Client: A tryptophan sits among leucines at the site on this target, a helix-turn-helix domain protein from Planctomycetaceae. Its sequence is: MPEQHGFDTSLLLTVEQVAQLLQVSPRSVWRLRSAGDLPKPVKIGGAVRWIGEELRHWIASGCPKPT

The starting nanobody, numbered sequentially, is: QVQLVESGGGLVQAGGSLRLSCAASGRTSSINTIGWFRQAPGKEREIVGAIFWNIDIAYYADSVRGRVTISRDYAQNTVYLQMNSLKPEDTAVYYCAAALKFRIGGVRKAGGYDYWGQGTQVTVSS

The two are predicted to dock like this:
């Protein structure tokens, strides 16, 4: 089986993975997204994903409010 | 419910290195972030850097970037601040602090942290 996909999922994060990184609930991740407090996600075939490198860089910058 | 104890401070010559330790005890599973702060006489307490508890990603203030490294010993619930190329302006009391929950914009600010150690003095002679 392809890894469904020819994808490296470590490059794209689900809401659950973002929640794990920040130690919050997935509901909190959606709340943070709605408030504009997270890097902007992308949509892949209807699914919402965060670009892993952008998220890790944002965390390494101290989680500033995105511009 | 979280206790933090800093150690490793002392007198060091400019250009030298020093490693500080922050030992966490109590409900350490509740920790979100450990921050390192410093306060020189007559100045406000300022962020040095921070590390997220469950992922090895660290933030560093611009004033120390490239000269310090924050790391964690998961087995001992201890966070280290390795400081290299020390300068007299690095002289301060160094504190570790724990935040128990994620707060947007809180990593860089003392007000974003819930528990504090008593501090350890670092003195860099010229």
């Amino acid at each position: 089986m392809p890894e469904q996909h020819g994808f490296d999922t470590s490059l794209l994060l689900t809401v659950e993975q973002v929640a794990q990184l920040l130690q919050v609930s997935p509901r909190s991740v959606w709340r943070l997204r709605s408030a504009g407090d997270l890097p902007k996600p992308v949509k892949i075939g209807g699914a919402v994903r965060w670009i892993g490198e952008e998220l890790r860089h944002w965390i390494a910058s101290g989680c500033p409010k995105p511009t | 419910q979280v206790q933090l104890v800093e150690s490793g401070g002392g007198l060091v010559q400019a250009g030298g290195s020093l490693r500080l330790s922050c030992a966490a005890s109590g409900r350490t599973s509740s920790i979100n972030t450990i921050g390192w702060f410093r306060q020189a006489p007559g100045k406000e307490r300022e962020i040095v850097g921070a590390i997220f508890w469950n992922i090895d990603i660290a933030y560093y203030a611009d004033s120390v970037r490239g000269r310090v490294t924050i790391s964690r010993d998961y087995a001992q619930n201890t966070v280290y601040l390795q400081m290299n190329s020390l300068k007299p302006e690095d002289t301060a009391v160094y504190y570790c602090a724990a935040a128990l929950k994620f707060r947007i914009g809180g990593v860089r600010k003392a007000g974003g942290y819930d528990y504090w150690g008593q501090g350890t003095q670092v003195t860099v002679s010229s």

Consultant: The structures and outcomes here all come from computation, with nothing measured in a lab. Each step is compared with the parent, the best design so far.

Client: Imagine the binder with L100E and V107Y, both in CDR3. L100 has no steady contact, and V107 rests on target G62. How does affinity compare?

Consultant: Predicted affinity is lower. No reliable pose emerges, so contacts cannot say which replacement is responsible.

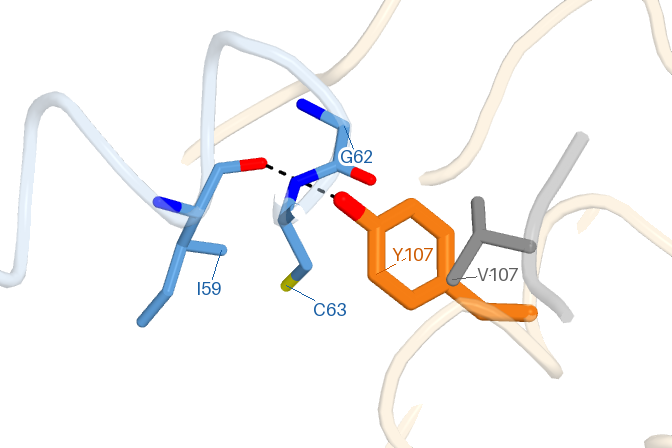
V107Y near target I59, G62 and C63, with the old side chain gray, the new one orange and the target blue. Dashes in these pictures mark polar contacts in a single prediction; only those that persist from model to model count as bonds in the text.

Client: T33, in CDR1, has no lasting contact either. Might T33S bind more poorly?

Consultant: No, binding should be similar in the prediction. Serine also stays clear of the target, so the lost methyl probably matters little. The parent stays.

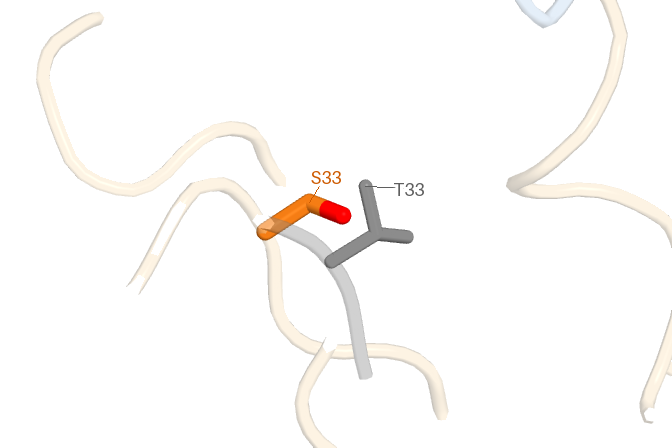
T33S, with no target residue near enough to draw.

Client: F52, in CDR2, lies against target I59 and C63, and V107 against G62. What change is expected from F52H with V107Y?

Consultant: A predicted decrease. H52 hydrogen-bonds to the backbone of target L21 and touches L22, while Y107 covers G62 and C63. Binder R108 loses its hydrogen bond to the target's S61 backbone, perhaps part of the cost.

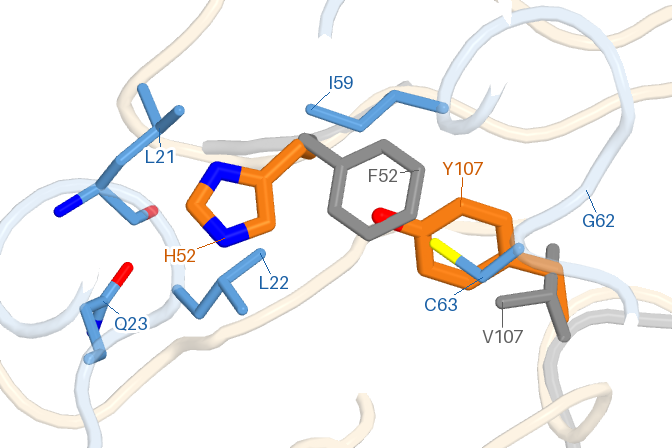
F52H and V107Y near target L21, L22, G62 and C63, with the old binder laid onto the new pose.

Client: Any penalty from F52W, at that same contact, with A58F, whose alanine only grazes target A60?

Consultant: Yes, a penalty is predicted. Both new rings keep the old contacts, and binder I104 gains target L32, but binder I31 loses its backbone hydrogen bond to target Q23. The added bulk may shift the fit.

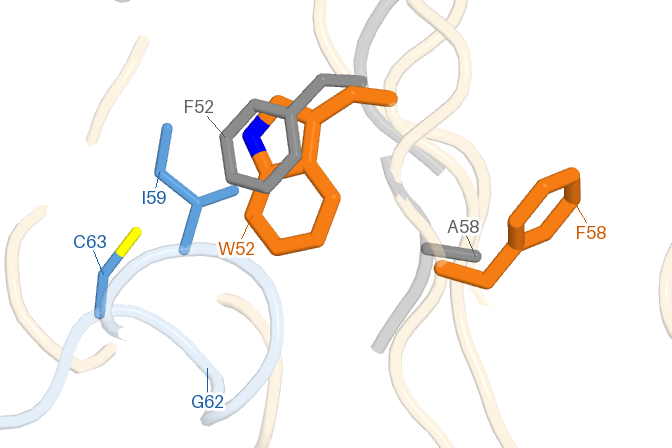
F52W and A58F near target I59, G62 and C63.

Client: Is F52M alone favourable, replacing the ring against target I59 and C63?

Consultant: It is predicted to be neutral, so the parent stays. Methionine settles against target L22 instead, apparently trading one hydrophobic contact for another.

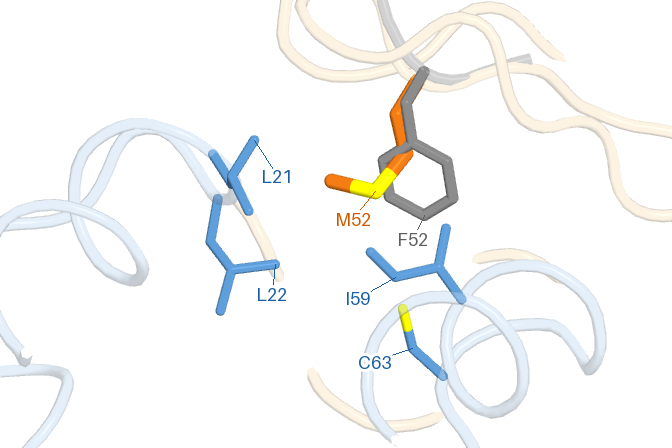
F52M near target L21, L22, I59 and C63, with the old binder laid onto the new pose.

Client: I31, in CDR1, has that backbone bond to target Q23, and Y59, in CDR2, covers target A60, S61 and G62. How does binding shift with I31L and Y59R?

Consultant: Modelled binding shifts sharply downward, leaving no dependable pose. A flexible, charged arginine may be a poor substitute for the flat ring, though I31L could contribute.

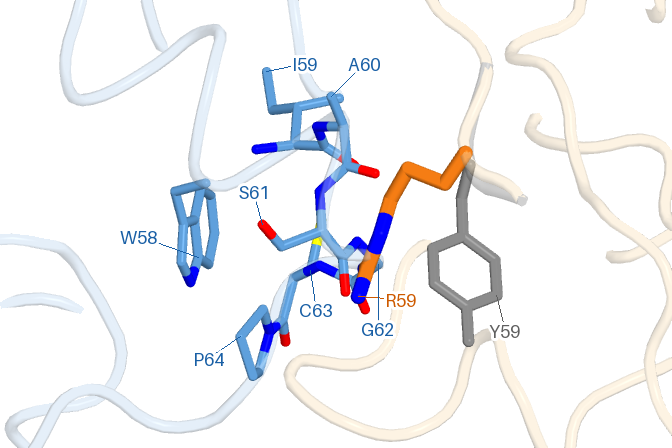
Y59R near target A60, S61 and G62, with the variant laid onto the earlier design's pose.

Client: Suppose the only difference is Y59N, over those same three target residues. How does affinity compare?

Consultant: Predicted affinity is lower. Asparagine keeps target A60 and G62 but misses S61. Binder V107 also leaves G62, and R108 loses its bond to S61. The broad ring seems to support neighbouring contacts where this target helix ends.

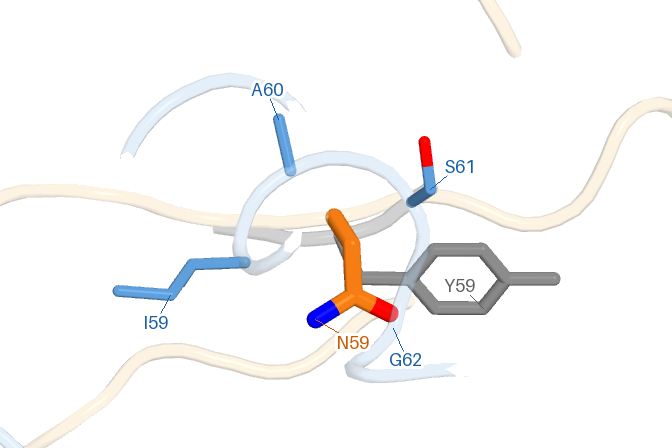
Y59N near target I59, A60, S61 and G62.

Client: Might F52V with Y59F bind more poorly? The old rings together span the target from I59 to C63.

Consultant: Yes, far poorer binding is expected, and the pose is uncertain. Valine may be too short, or the tyrosine hydroxyl may matter; this pair cannot separate the two.

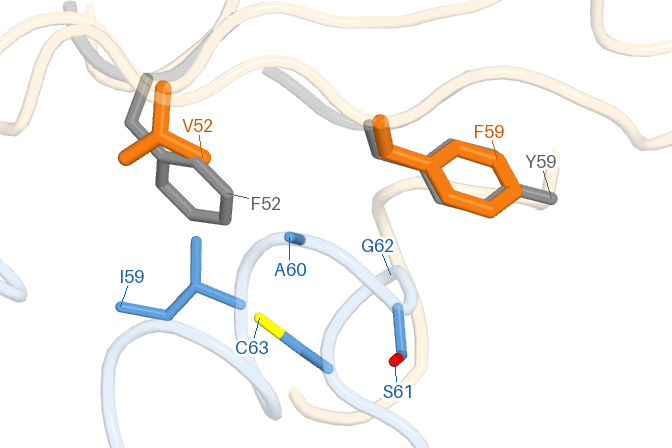
F52V and Y59F near target I59 through C63.

Client: What is expected from F52I with R108F? F52 meets target I59 and C63, and R108, in CDR3, bonds to the S61 backbone.

Consultant: A large predicted decrease, with no trustworthy pose. Isoleucine's branched shape may fit badly, and phenylalanine cannot supply arginine's side-chain hydrogen bonds. Either could be responsible.

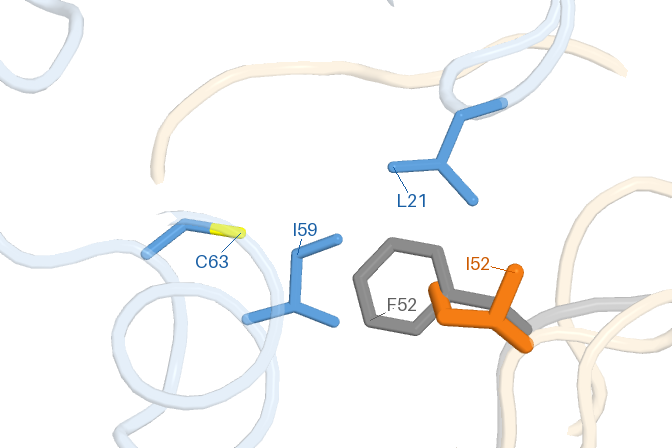
F52I near target L21, I59 and C63.

Client: Any penalty from Y59K with F102V? Y59 covers target A60 through G62, while F102, in CDR3, nestles among target L22, V24, L32, W58 and C63.

Consultant: Yes, a heavy one is predicted, and the binder finds no convincing placement. Valine probably underfills that hydrophobic pocket, but the ring at 59 disappears too.

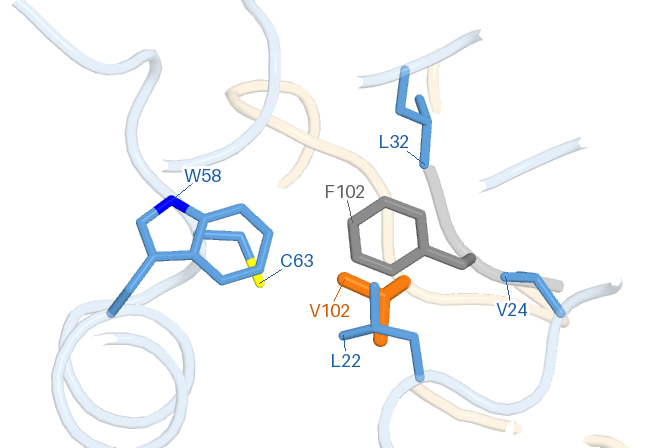
F102V near target L22, V24, L32, W58 and C63.

Client: I104, in CDR3, leans on target D37 and W58. Is I104V favourable?

Consultant: It comes out neutral in the prediction and is not kept. Valine retains target D37 and exchanges W58 for K65, suggesting that a slightly smaller side chain serves equally well.

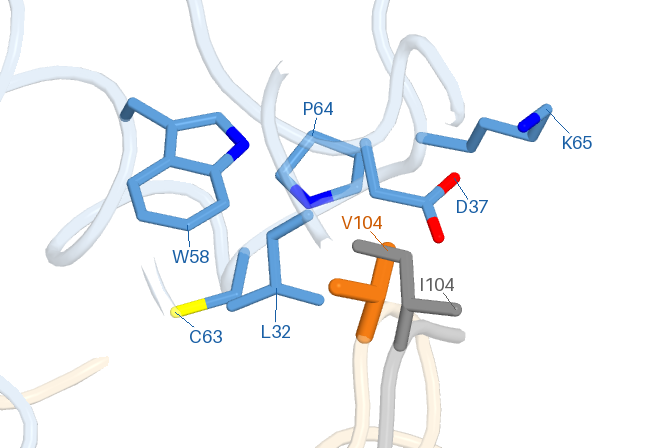
I104V near target D37, W58 and K65.

Client: And how does binding shift with I104Y, at the same contact with target D37 and W58?

Consultant: Downward, as modelled. Tyrosine touches target D37, P64 and K65 and hydrogen-bonds to the K65 backbone. It leaves W58, but so does valine, so the ring's bulk is a likelier cause. Extra contacts need not mean a better fit.

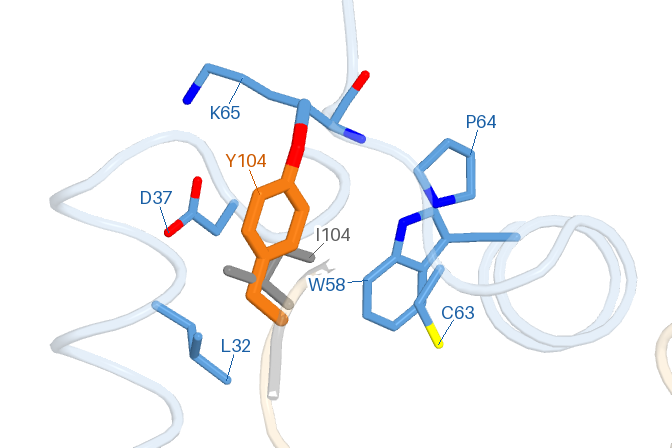
I104Y near target D37, W58, P64 and K65.

Client: Imagine Y59F with G105Y. Y59 lies over target A60 through G62, and G105, in CDR3, just brushes C63. How does affinity compare?

Consultant: Predicted affinity is lower. F59 preserves the tyrosine's contacts, Y105 hydrogen-bonds to target D37 and touches K65, and binder I104 gains target L32. However, binder F52 loses target C63 and V107 loses G62. Replacing glycine may distort the loop, though neither replacement is isolated.

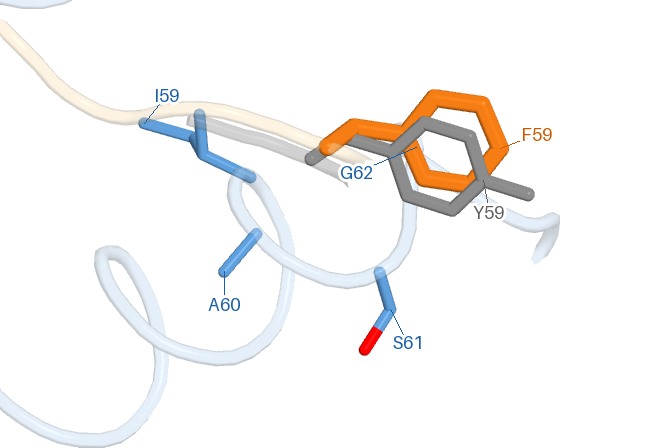
Y59F near target I59, A60, S61 and G62.

Client: N32, in CDR1, hydrogen-bonds to the target's L22 backbone. Might N32W bind more poorly?

Consultant: No, it is predicted to bind better, and it becomes the parent. Tryptophan bonds to the target's L21 backbone and lies against L22, Q23 and C63. Target Q23 gains backbone bonds from binder S30 and L100 and a contact with K101, while losing the bond from I31. Binder F102 lets go of target V24. The indole probably helps by keeping a hydrogen-bond donor while burying more surface.

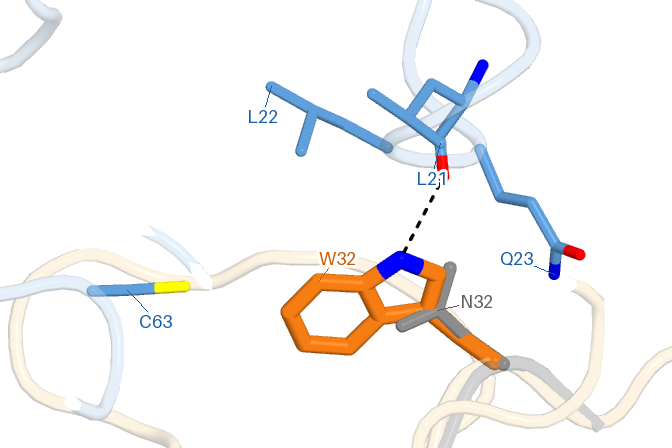
N32W near target L21, L22, Q23 and C63, with the old binder laid onto the new pose.

Client: In this parent, L100's backbone bonds to target Q23, and V107 touches G62 and C63. What is expected from L100E with V107Y here?

Consultant: A large predicted decrease. Y107 keeps both contacts and bonds to the backbone of target I59, G62 and C63, but E100 makes no steady contact. Binder R108 gains target G62, while S30 and K101 lose Q23, and W32 loses C63. The new bonds apparently cannot repay the disruption around Q23.

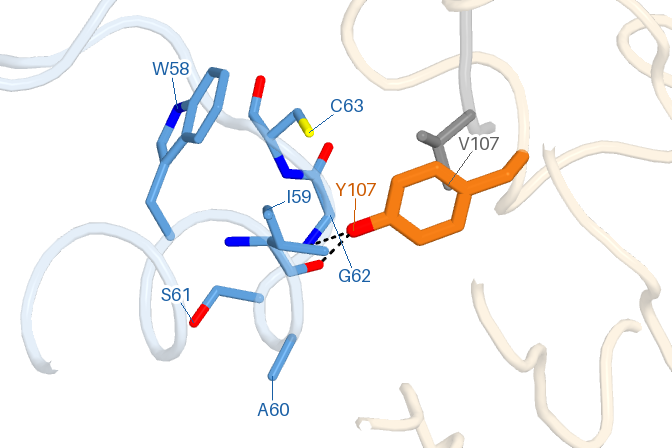
V107Y near target W58 through C63.

Client: Any penalty from F52H with G112N? F52 still meets target I59 and C63, and G112, in CDR3, has no steady contact.

Consultant: None; a large bonus is predicted, and both are kept. H52 touches only target I59, and N112 stays off the target. Binder V107 gives up target C63 but forms a backbone-to-backbone hydrogen bond with G62. These contacts hardly explain so large a gain, and neither replacement can take sole credit. F52H fares differently earlier, with another partner and without W32, so context may matter.

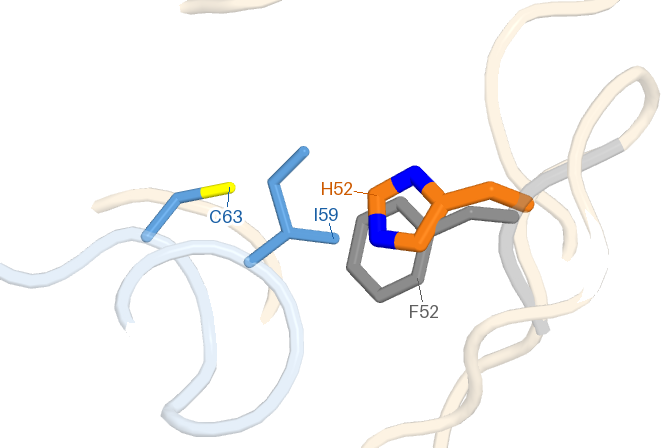
F52H near target I59 and C63.

Client: Which design is best overall?

Consultant: The one carrying N32W, F52H and G112N, with a confidently modelled interface and far better predicted binding than the start: QVQLVESGGGLVQAGGSLRLSCAASGRTSSIWTIGWFRQAPGKEREIVGAIHWNIDIAYYADSVRGRVTISRDYAQNTVYLQMNSLKPEDTAVYYCAAALKFRIGGVRKAGNYDYWGQGTQVTVSS

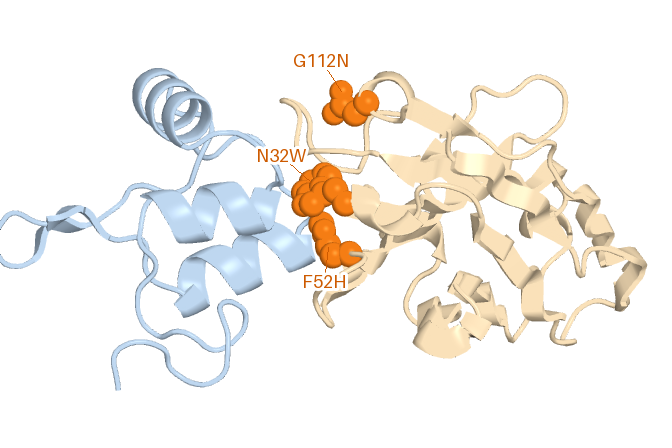
The final complex, target pale blue and binder pale orange, with side chains that differ from the start as orange spheres.

Client: So what does this target want from a binder?

Consultant: The predictions favor hydrophobic cover combined with hydrogen bonds to backbone. At binder position 32, they favor tryptophan, bonding to target L21 and covering L22, Q23 and C63. F102 fills the pocket of target L22, L32, W58 and C63, although it is never replaced alone. Y59 lays a broad ring over target A60 through G62, with binder I55 and I57 covering target L21 and I59 nearby. The backbones of binder S30 and L100 hold target Q23, and that of V107 holds G62.

Position 104 suits a compact aliphatic side chain. Position 52 accepts phenylalanine or methionine in the starting design, and histidine in the company of W32 and N112.

The predictions argue against asparagine at binder position 59 and tyrosine at 104. Charged residues at 59, branched ones at 52, valine at 102, glutamate at 100 and tyrosine at 105 or 107 also fare poorly, but only in paired replacements, so those warnings are less certain.